# Interface edits in a minibinder against CGI-121

The target is the kinase binding protein CGI-121 from Euryarchaeota.

Target sequence: MLTQEHGYTDEYDIIPVRVTIKDRAEFLDMIRKTGEKYGVTIVCLNRNMIAGFEHVKTALVHAIRAWREDRMIARSLEMEVLLYAAGTRQTGQIAPFGPENGINDCYLCIIPPKPEAVTSLLEGMEEVRDDDRSLMSEEKKSRLIQFFEVTSEELEVTGPDRLTDLICERCALLAVNR

Starting binder sequence: MTKKELKDIVLDAIKLKKSGKYKTYEEVAKALEKIHPQLKNDKDYQEVKKEKKPISQYVLKLYR

This is the structural model for those sequences.
């Protein structure tokens, strides 16, 4: 039995959820207050802009490292996660990666893991299964290709199933091109 | 260089970056060049490296 990347599971929790949001500002305030109550950072990443689990994991690994090494781009770890998920240092480009009014499918990220915070959050959310591979619509693929500027040549050479890997490369590139 | 060889190089680069082990582009590049030594003398790769672009953009070599 092989131990996988142990540091990732000790440092964060990722939970796919569905939540109906009537007021984005009130929702974000609830998230912030819950994080303060339990001494954790909570980020809600909109799955409309997230290629899958590996995309979230890549963003979290790099944001947490920047935080620990006191070299964050942003002033908060919450914002740092959004910047790495978007692969940009421009805070004006991250709004689509956060929650919006209406029905949201999100990756709920908790840093570090805190079961009590999860229990509290799930009172207002539905935990869902993470099976994104078979559910990535052509519309979502096109949106991601355009946002992350993935070229048709890259997809032709690597194969159509490698879009997530190409996106992760761009997000990780932000860490090394500071 | 064949399409398959180029694909293998790009996928290795992505794997190295996803590992989270490396702090700089240069560290990733050194690790990749150890696996694929021919890159040290490849002008198209060296240009991607010099500009610190996604290594996956090296695929443009096939389209020159």
């Amino acid at each position: 039995m092989l131990t996988q990347e142990h540091g990732y599971t000790d440092e964060y929790d990722i939970i796919p959820v569905r939540v109906t949001i009537k007021d984005r500002a009130e929702f974000l305030d609830m998230i912030r207050k819950t994080g303060e109550k339990y001494g954790v950072t909570i980020v809600c990443l909109n799955r409309n802009m997230i290629a899958g689990f590996e995309h979230v994991k890549t963003a979290l690994v790099h944001a947490i490292r920047a935080w620990r090494e006191d070299r964050m781009i942003a002033r908060s770890l919450e914002m740092e996660v959004l910047l790495y998920a978007a692969g940009t240092r421009q805070t004006g480009q991250i709004a689509p990666f956060g929650p919006e009014n209406g029905i949201n499918d999100c990756y709920l990220c908790i840093i570090p893991p805190k079961p009590e915070a999860v229990t509290s959050l799930l009172e207002g959310m539905e935990e869902v299964r993470d099976d994104d591979r078979s559910l990535m619509s052509e519309e979502k693929k096109s949106r991601l290709i355009q946002f992350f500027e993935v070229t048709s040549e890259e997809l032709e050479v690597t194969g159509p199933d490698r879009l997530t890997d190409l996106i992760c490369e761009r997000c990780a590139l932000l860490a090394v091109n500071r | 260089m064949t399409k398959k060889e180029l694909k293998d190089i790009v996928l290795d680069a992505i794997k190295l970056k996803k590992s989270g082990k490396y702090k700089t582009y240069e560290e990733v590049a050194k690790a990749l060049e150890k696996i694929h030594p021919q890159l040290k003398n490849d002008k198209d790769y060296q240009e991607v490296k010099k500009e610190k672009k996604p290594i996956s953009q090296y695929v443009l070599k096939l389209y020159r």

All structures and effects on binding described here are computed, not measured.

## Binder helices 1 and 5

The binder edit I14K is expected to reduce affinity greatly relative to the starting design. In helix 1, I14 rests against target D165 and E169. Lysine might seem suited to these acidic neighbours, but the variant cannot be placed reliably on the target. The site probably calls for compact nonpolar packing, and partly burying a charge there may be costly.

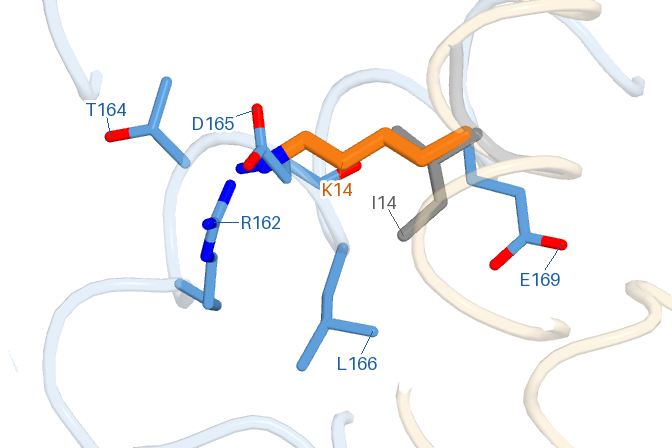
I14K overlaid on the earlier pose near target R162, D165, L166 and E169, with the old side chain in gray, the new one in orange and target residues in blue. Each close-up shows one of several predicted models, with close polar atoms joined by dashes; the description keeps to bonds found in a majority of the models.

K3E underperforms the starting design in silico. Binder K3, also in helix 1, donates a hydrogen bond to the backbone of target E156 and lies against target V157. The variant has no dependable pose, but glutamate cannot donate that bond and may be repelled by this acidic stretch.

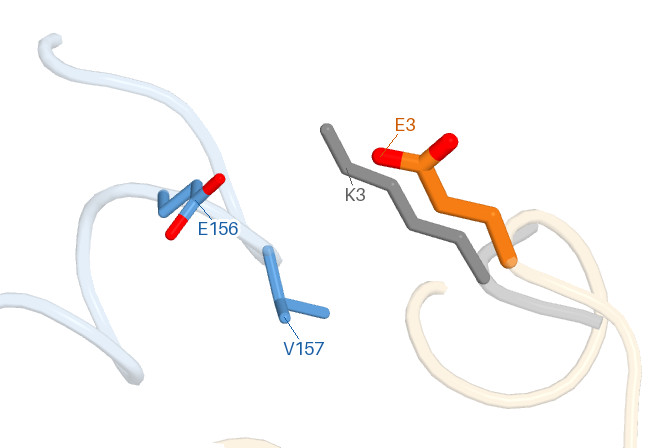
K3E overlaid on the earlier pose, beside target E156 and V157.

In helix 5, S56T is expected to reduce affinity. Binder S56 hydrogen-bonds to target E154 and E169, and its backbone also bonds to E169. Threonine retains the hydroxyl, yet the binding mode becomes uncertain, which suggests that its extra methyl group disturbs a close fit.

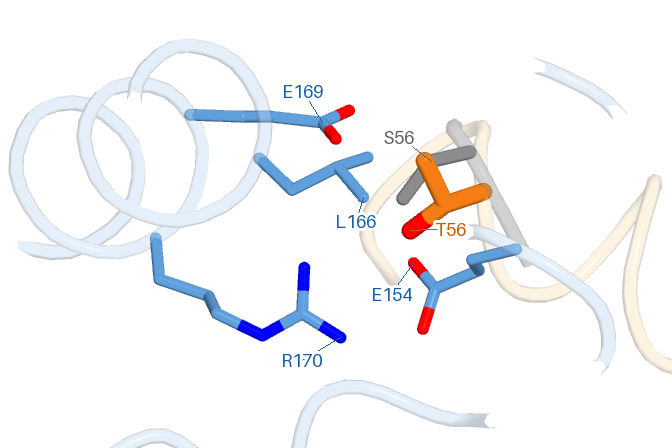
S56T superimposed on the earlier pose, with target E154, L166, E169 and R170.

The neighbouring edit I55L also underperforms the starting design in silico. Binder I55 meets target E169 through a backbone hydrogen bond, which leucine could make in principle. That contact does not explain the result, and the variant offers no reliable pose to inspect.

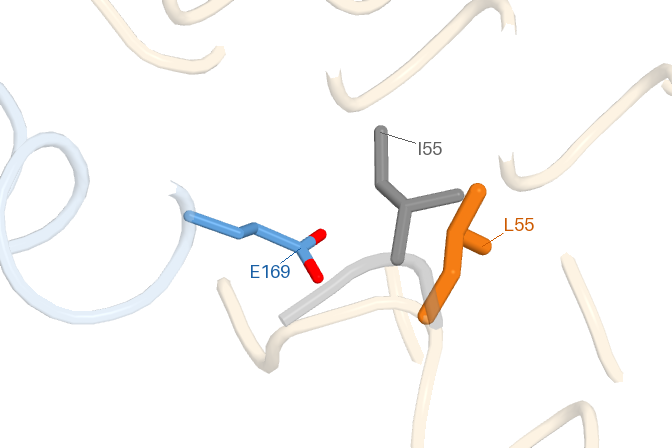
I55L placed on the earlier pose, next to target E169.

For V10Q, a large reduction in affinity is expected. Binder V10 sits in helix 1 against target T158, whereas the glutamine variant has no well-defined placement. A longer, polar side chain may fit poorly where a small hydrophobic one had packed.

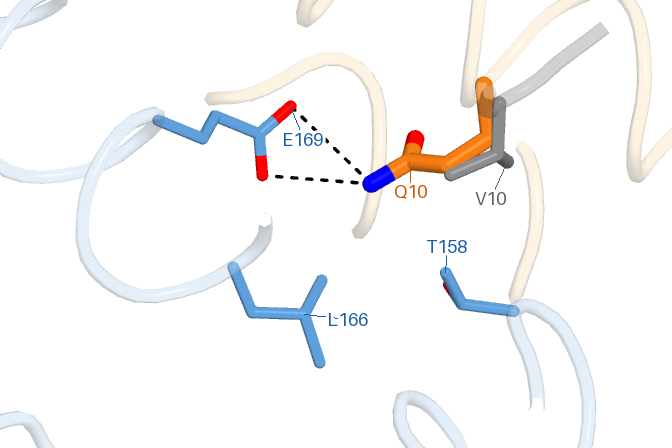
V10Q with target T158, L166 and E169.

## Helix 1 and the binder loops

K7N/V10N/K52L underperforms the starting design by a wide margin in silico. Originally, binder K7 lies against target V157 and T158 and hydrogen-bonds to the T158 backbone, binder V10 also touches T158, and the backbone of binder K52 bonds to target N177. The new contacts cannot be assigned with confidence. A polar residue at position 10 again accompanies a loss, although the edits cannot be separated.

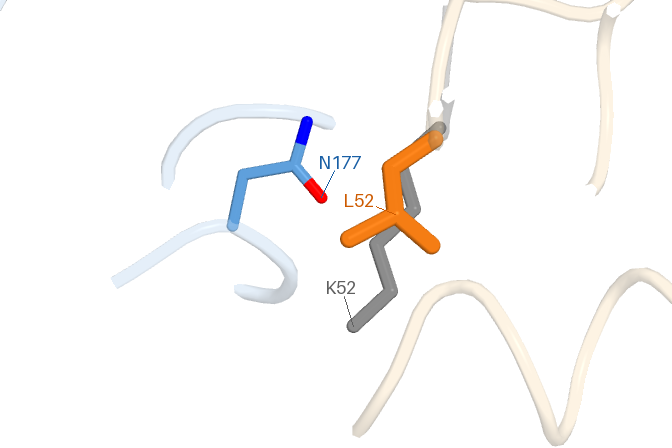
K52L overlaid on the earlier pose, beside target N177.

Y63R is expected to reduce affinity, so the starting design remains the best design so far. Binder Y63, in the C-terminal loop, rests on target E153 and hydrogen-bonds to target E156. Arginine offers a complementary charge but yields no trustworthy pose, suggesting that the aromatic ring is more useful here.

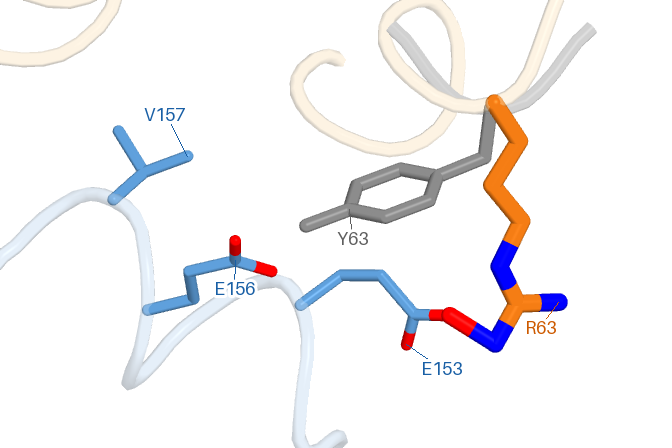
Y63R with target E153, E156 and V157.

K21Y/Q57L/Y63F strongly outperforms the starting design in silico, and all three edits are carried forward. Binder K21 only grazes target R65, whereas Y21 bonds to it through its backbone. Binder Q57 has marginal contact with target E154 and R170, whereas L57 packs against E154. Binder F63 gives up the hydrogen bond to target E156 but lies across E153, E156 and V157. Broader nonpolar packing, including against the carbon portions of the glutamates, plausibly helps, though no single edit can be credited.

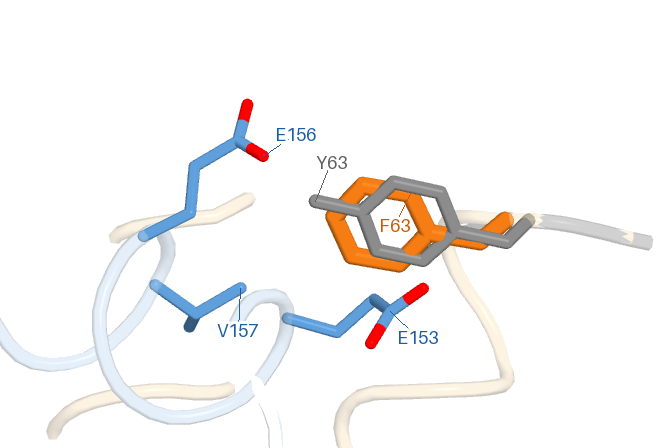
Y63F with target E153, E156 and V157.

On this background, L11M is expected to enhance affinity, and the variant becomes the best design so far. In helix 1, binder L11 contacts target R162, and M11 keeps that contact while extending to target D165. The longer, flexible methionine probably follows the surface of these side chains more closely.

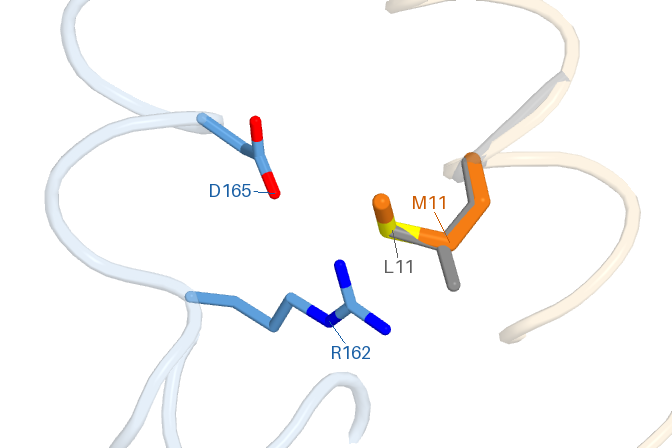
L11M with target R162 and D165.

## Helix 5 beside target E154

L57P is expected to reduce affinity sharply. Binder L57 lies against target E154, and with proline the complex can no longer be modelled reliably. Proline lacks an amide hydrogen and restricts the backbone, so it may distort helix 5 just where binder I55 and S56 bond to target E169.

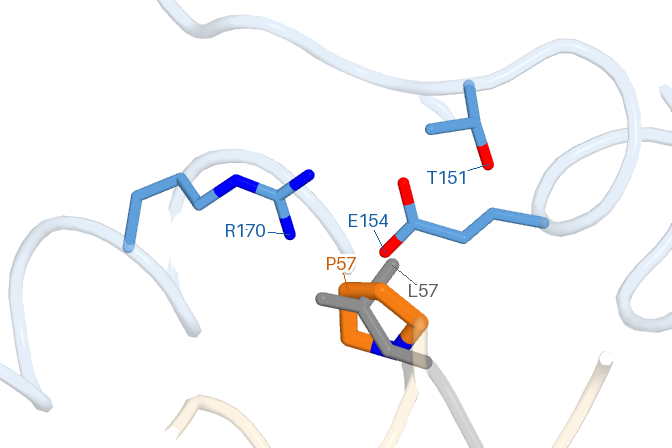
L57P with target T151, E154 and R170.

In silico, M11L/T24S/L57D heavily underperforms the best design so far. Restoring binder L11 removes the contact with target D165, and binder D57 has no stable contact to replace the leucine's packing against target E154. Binder position 24 only brushes target V176 with either side chain. Elsewhere, binder L6 and K7 replace K3 against target V157, binder I14 gains target L166, and binder P54 loses target E169. Repulsion between the new aspartate and target E154 is a plausible contributor, alongside the loss of methionine.

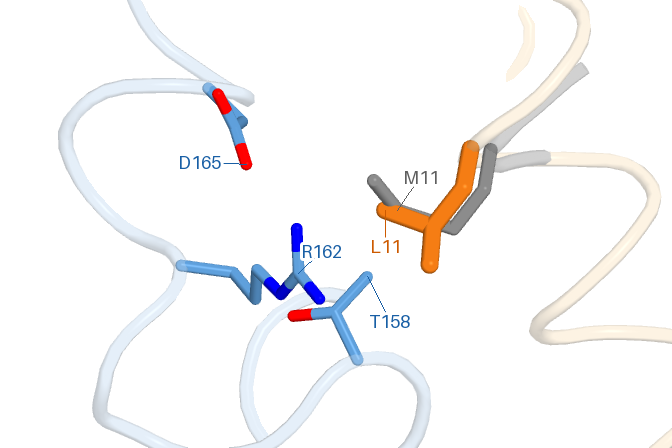
M11L with target T158, R162 and D165.

## Around the loop between helices 1 and 2

K23E is expected to reduce affinity. In the best design so far, binder K23 forms a salt bridge with target E69. Glutamate puts a negative charge beside that same residue, and the switch from attraction to repulsion probably accounts for the loss.

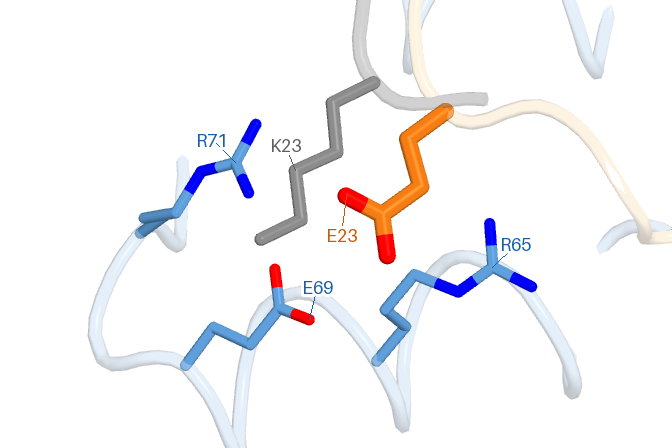
K23E with target R65, E69 and R71.

K18H/Y25S/I55R underperforms severely in silico. Before the edits, binder K18 forms salt bridges with target E54 and D165 and touches C168. Binder Y25 covers target L173 and V176 and shares a backbone hydrogen bond with V176, while the binder I55 backbone bonds to target E169. No reliable pose emerges afterwards. A mostly neutral histidine would weaken the salt bridges, and serine would cover less hydrophobic surface, but the share of each edit is unknown.

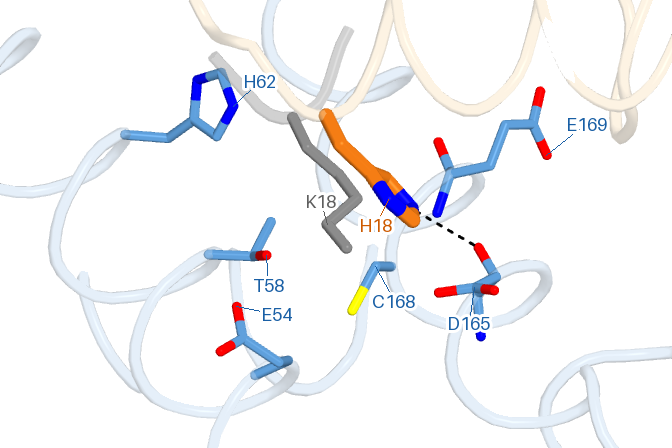
K18H with target E54, H62, D165 and C168 among the residues drawn.

G20N/T24L/V28Y is expected to reduce affinity substantially. The backbone of binder G20 hydrogen-bonds to target R65, whereas N20 holds no persistent contact. The larger residues add little: binder L24 remains at the fringe of target V176, and binder position 28 trades a glancing contact with V176 for one with target E169. Binder M11 also loses target D165, and binder K17 loses its backbone bond to target H62. Glycine may permit a loop shape that supports these contacts, although its replacement is not tested alone.

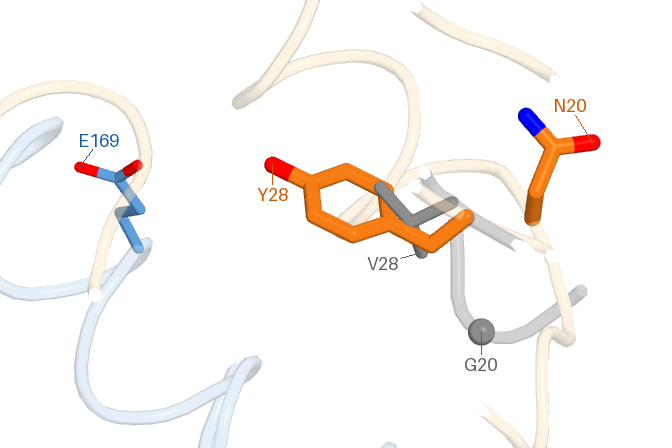
G20N and V28Y with target E169, the old binder superimposed on the new pose.

## The surface around target E154 and E169

L57F markedly underperforms the best design so far in silico. Both side chains pack against target E154, so the contacts do not explain the difference. Taken with the other variants at binder position 57, the result suggests that leucine's size and shape matter as well as its hydrophobicity.

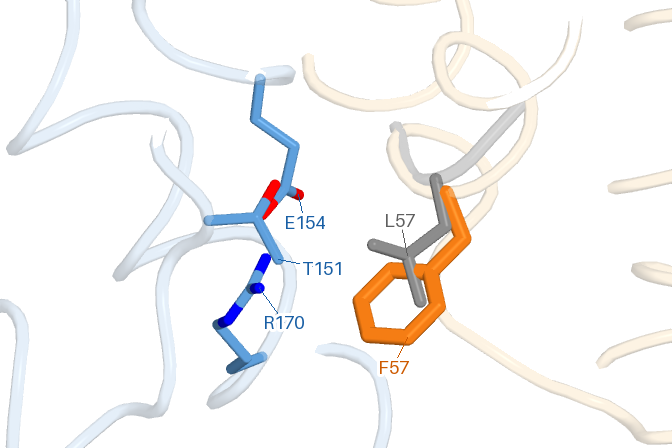
L57F with target T151, E154 and R170.

K17V is expected to enhance affinity greatly and is carried forward in the new best design so far. Binder K17, in helix 1, lies against target E169 and forms a salt bridge with it. Valine gives up the salt bridge but keeps the packing and the backbone bond to target H62, and it adds contacts with target A172 and L173. The backbone of binder K18 also gains a bond to H62. Covering this nonpolar patch appears to be worth more than the charge pair.

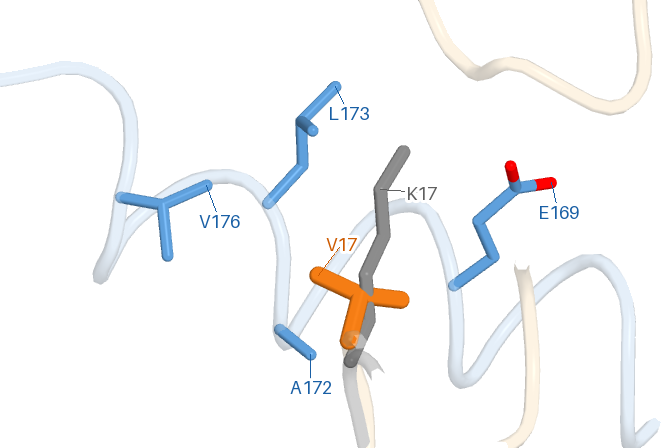
K17V with target E169, A172, L173 and V176.

Added to that design, S56R underperforms by a large margin in silico. Arginine forms salt bridges with target E154 and E169, but the serine's hydrogen bonds disappear, including the backbone bond to E169. Binder K3 also loses its contacts with target E156 and V157. As with threonine, the likely difficulty is extra bulk at a site that suits serine.

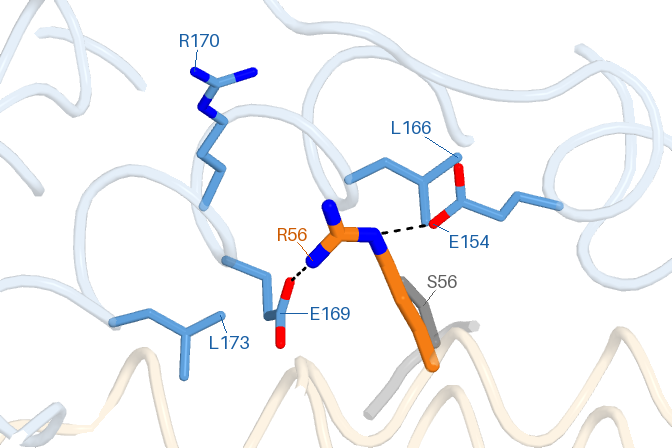
S56R with target E154, L166, E169, R170 and L173.

## The interface as a whole

The best design overall carries L11M/K17V/K21Y/Q57L/Y63F. It far outperforms the starting design in silico, and its interface is predicted with confidence.

Final binder sequence: MTKKELKDIVMDAIKLVKSGYYKTYEEVAKALEKIHPQLKNDKDYQEVKKEKKPISLYVLKLFR

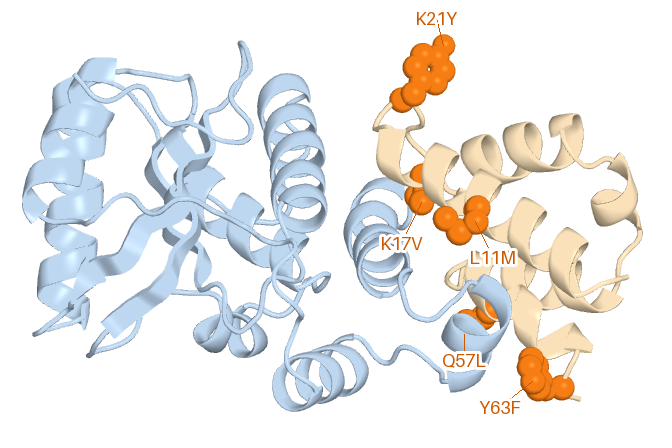
The whole final complex, with the target in pale blue, the binder in pale orange and side chains that differ from the start as orange spheres.

The predictions favor a binder that meets this largely acidic surface with well-fitted nonpolar side chains and a few precise polar contacts. Target E169 is central: it accepts hydrogen bonds from binder S56 and the I55 backbone, while binder I14, V17 and P54 pack around it. Among the residues tried, serine is preferred at binder position 56, isoleucine at 14 and 55, valine at 10, and methionine at 11. Valine at 17 reaches target A172 and L173, adjoining the patch covered by binder Y25. Binder L57 and F63 cover target E153, E154, E156 and V157, although their predicted benefit is seen only together with Y21.

Lysine is favored over glutamate at binder positions 3 and 23, though in the final model K23 lies near target R65 and no longer pairs with E69. The salt bridges of binder K18 and the backbone bond of G20 also appear worth keeping, on the weaker evidence of combined edits. The predictions argue against polar residues at binder position 10, extra bulk at 56, and proline, phenylalanine or probably aspartate at 57. They also argue against adding positive charge merely because a target carboxylate is nearby: at binder positions 14, 17, 56 and 63, an uncharged side chain of suitable shape is predicted to serve better.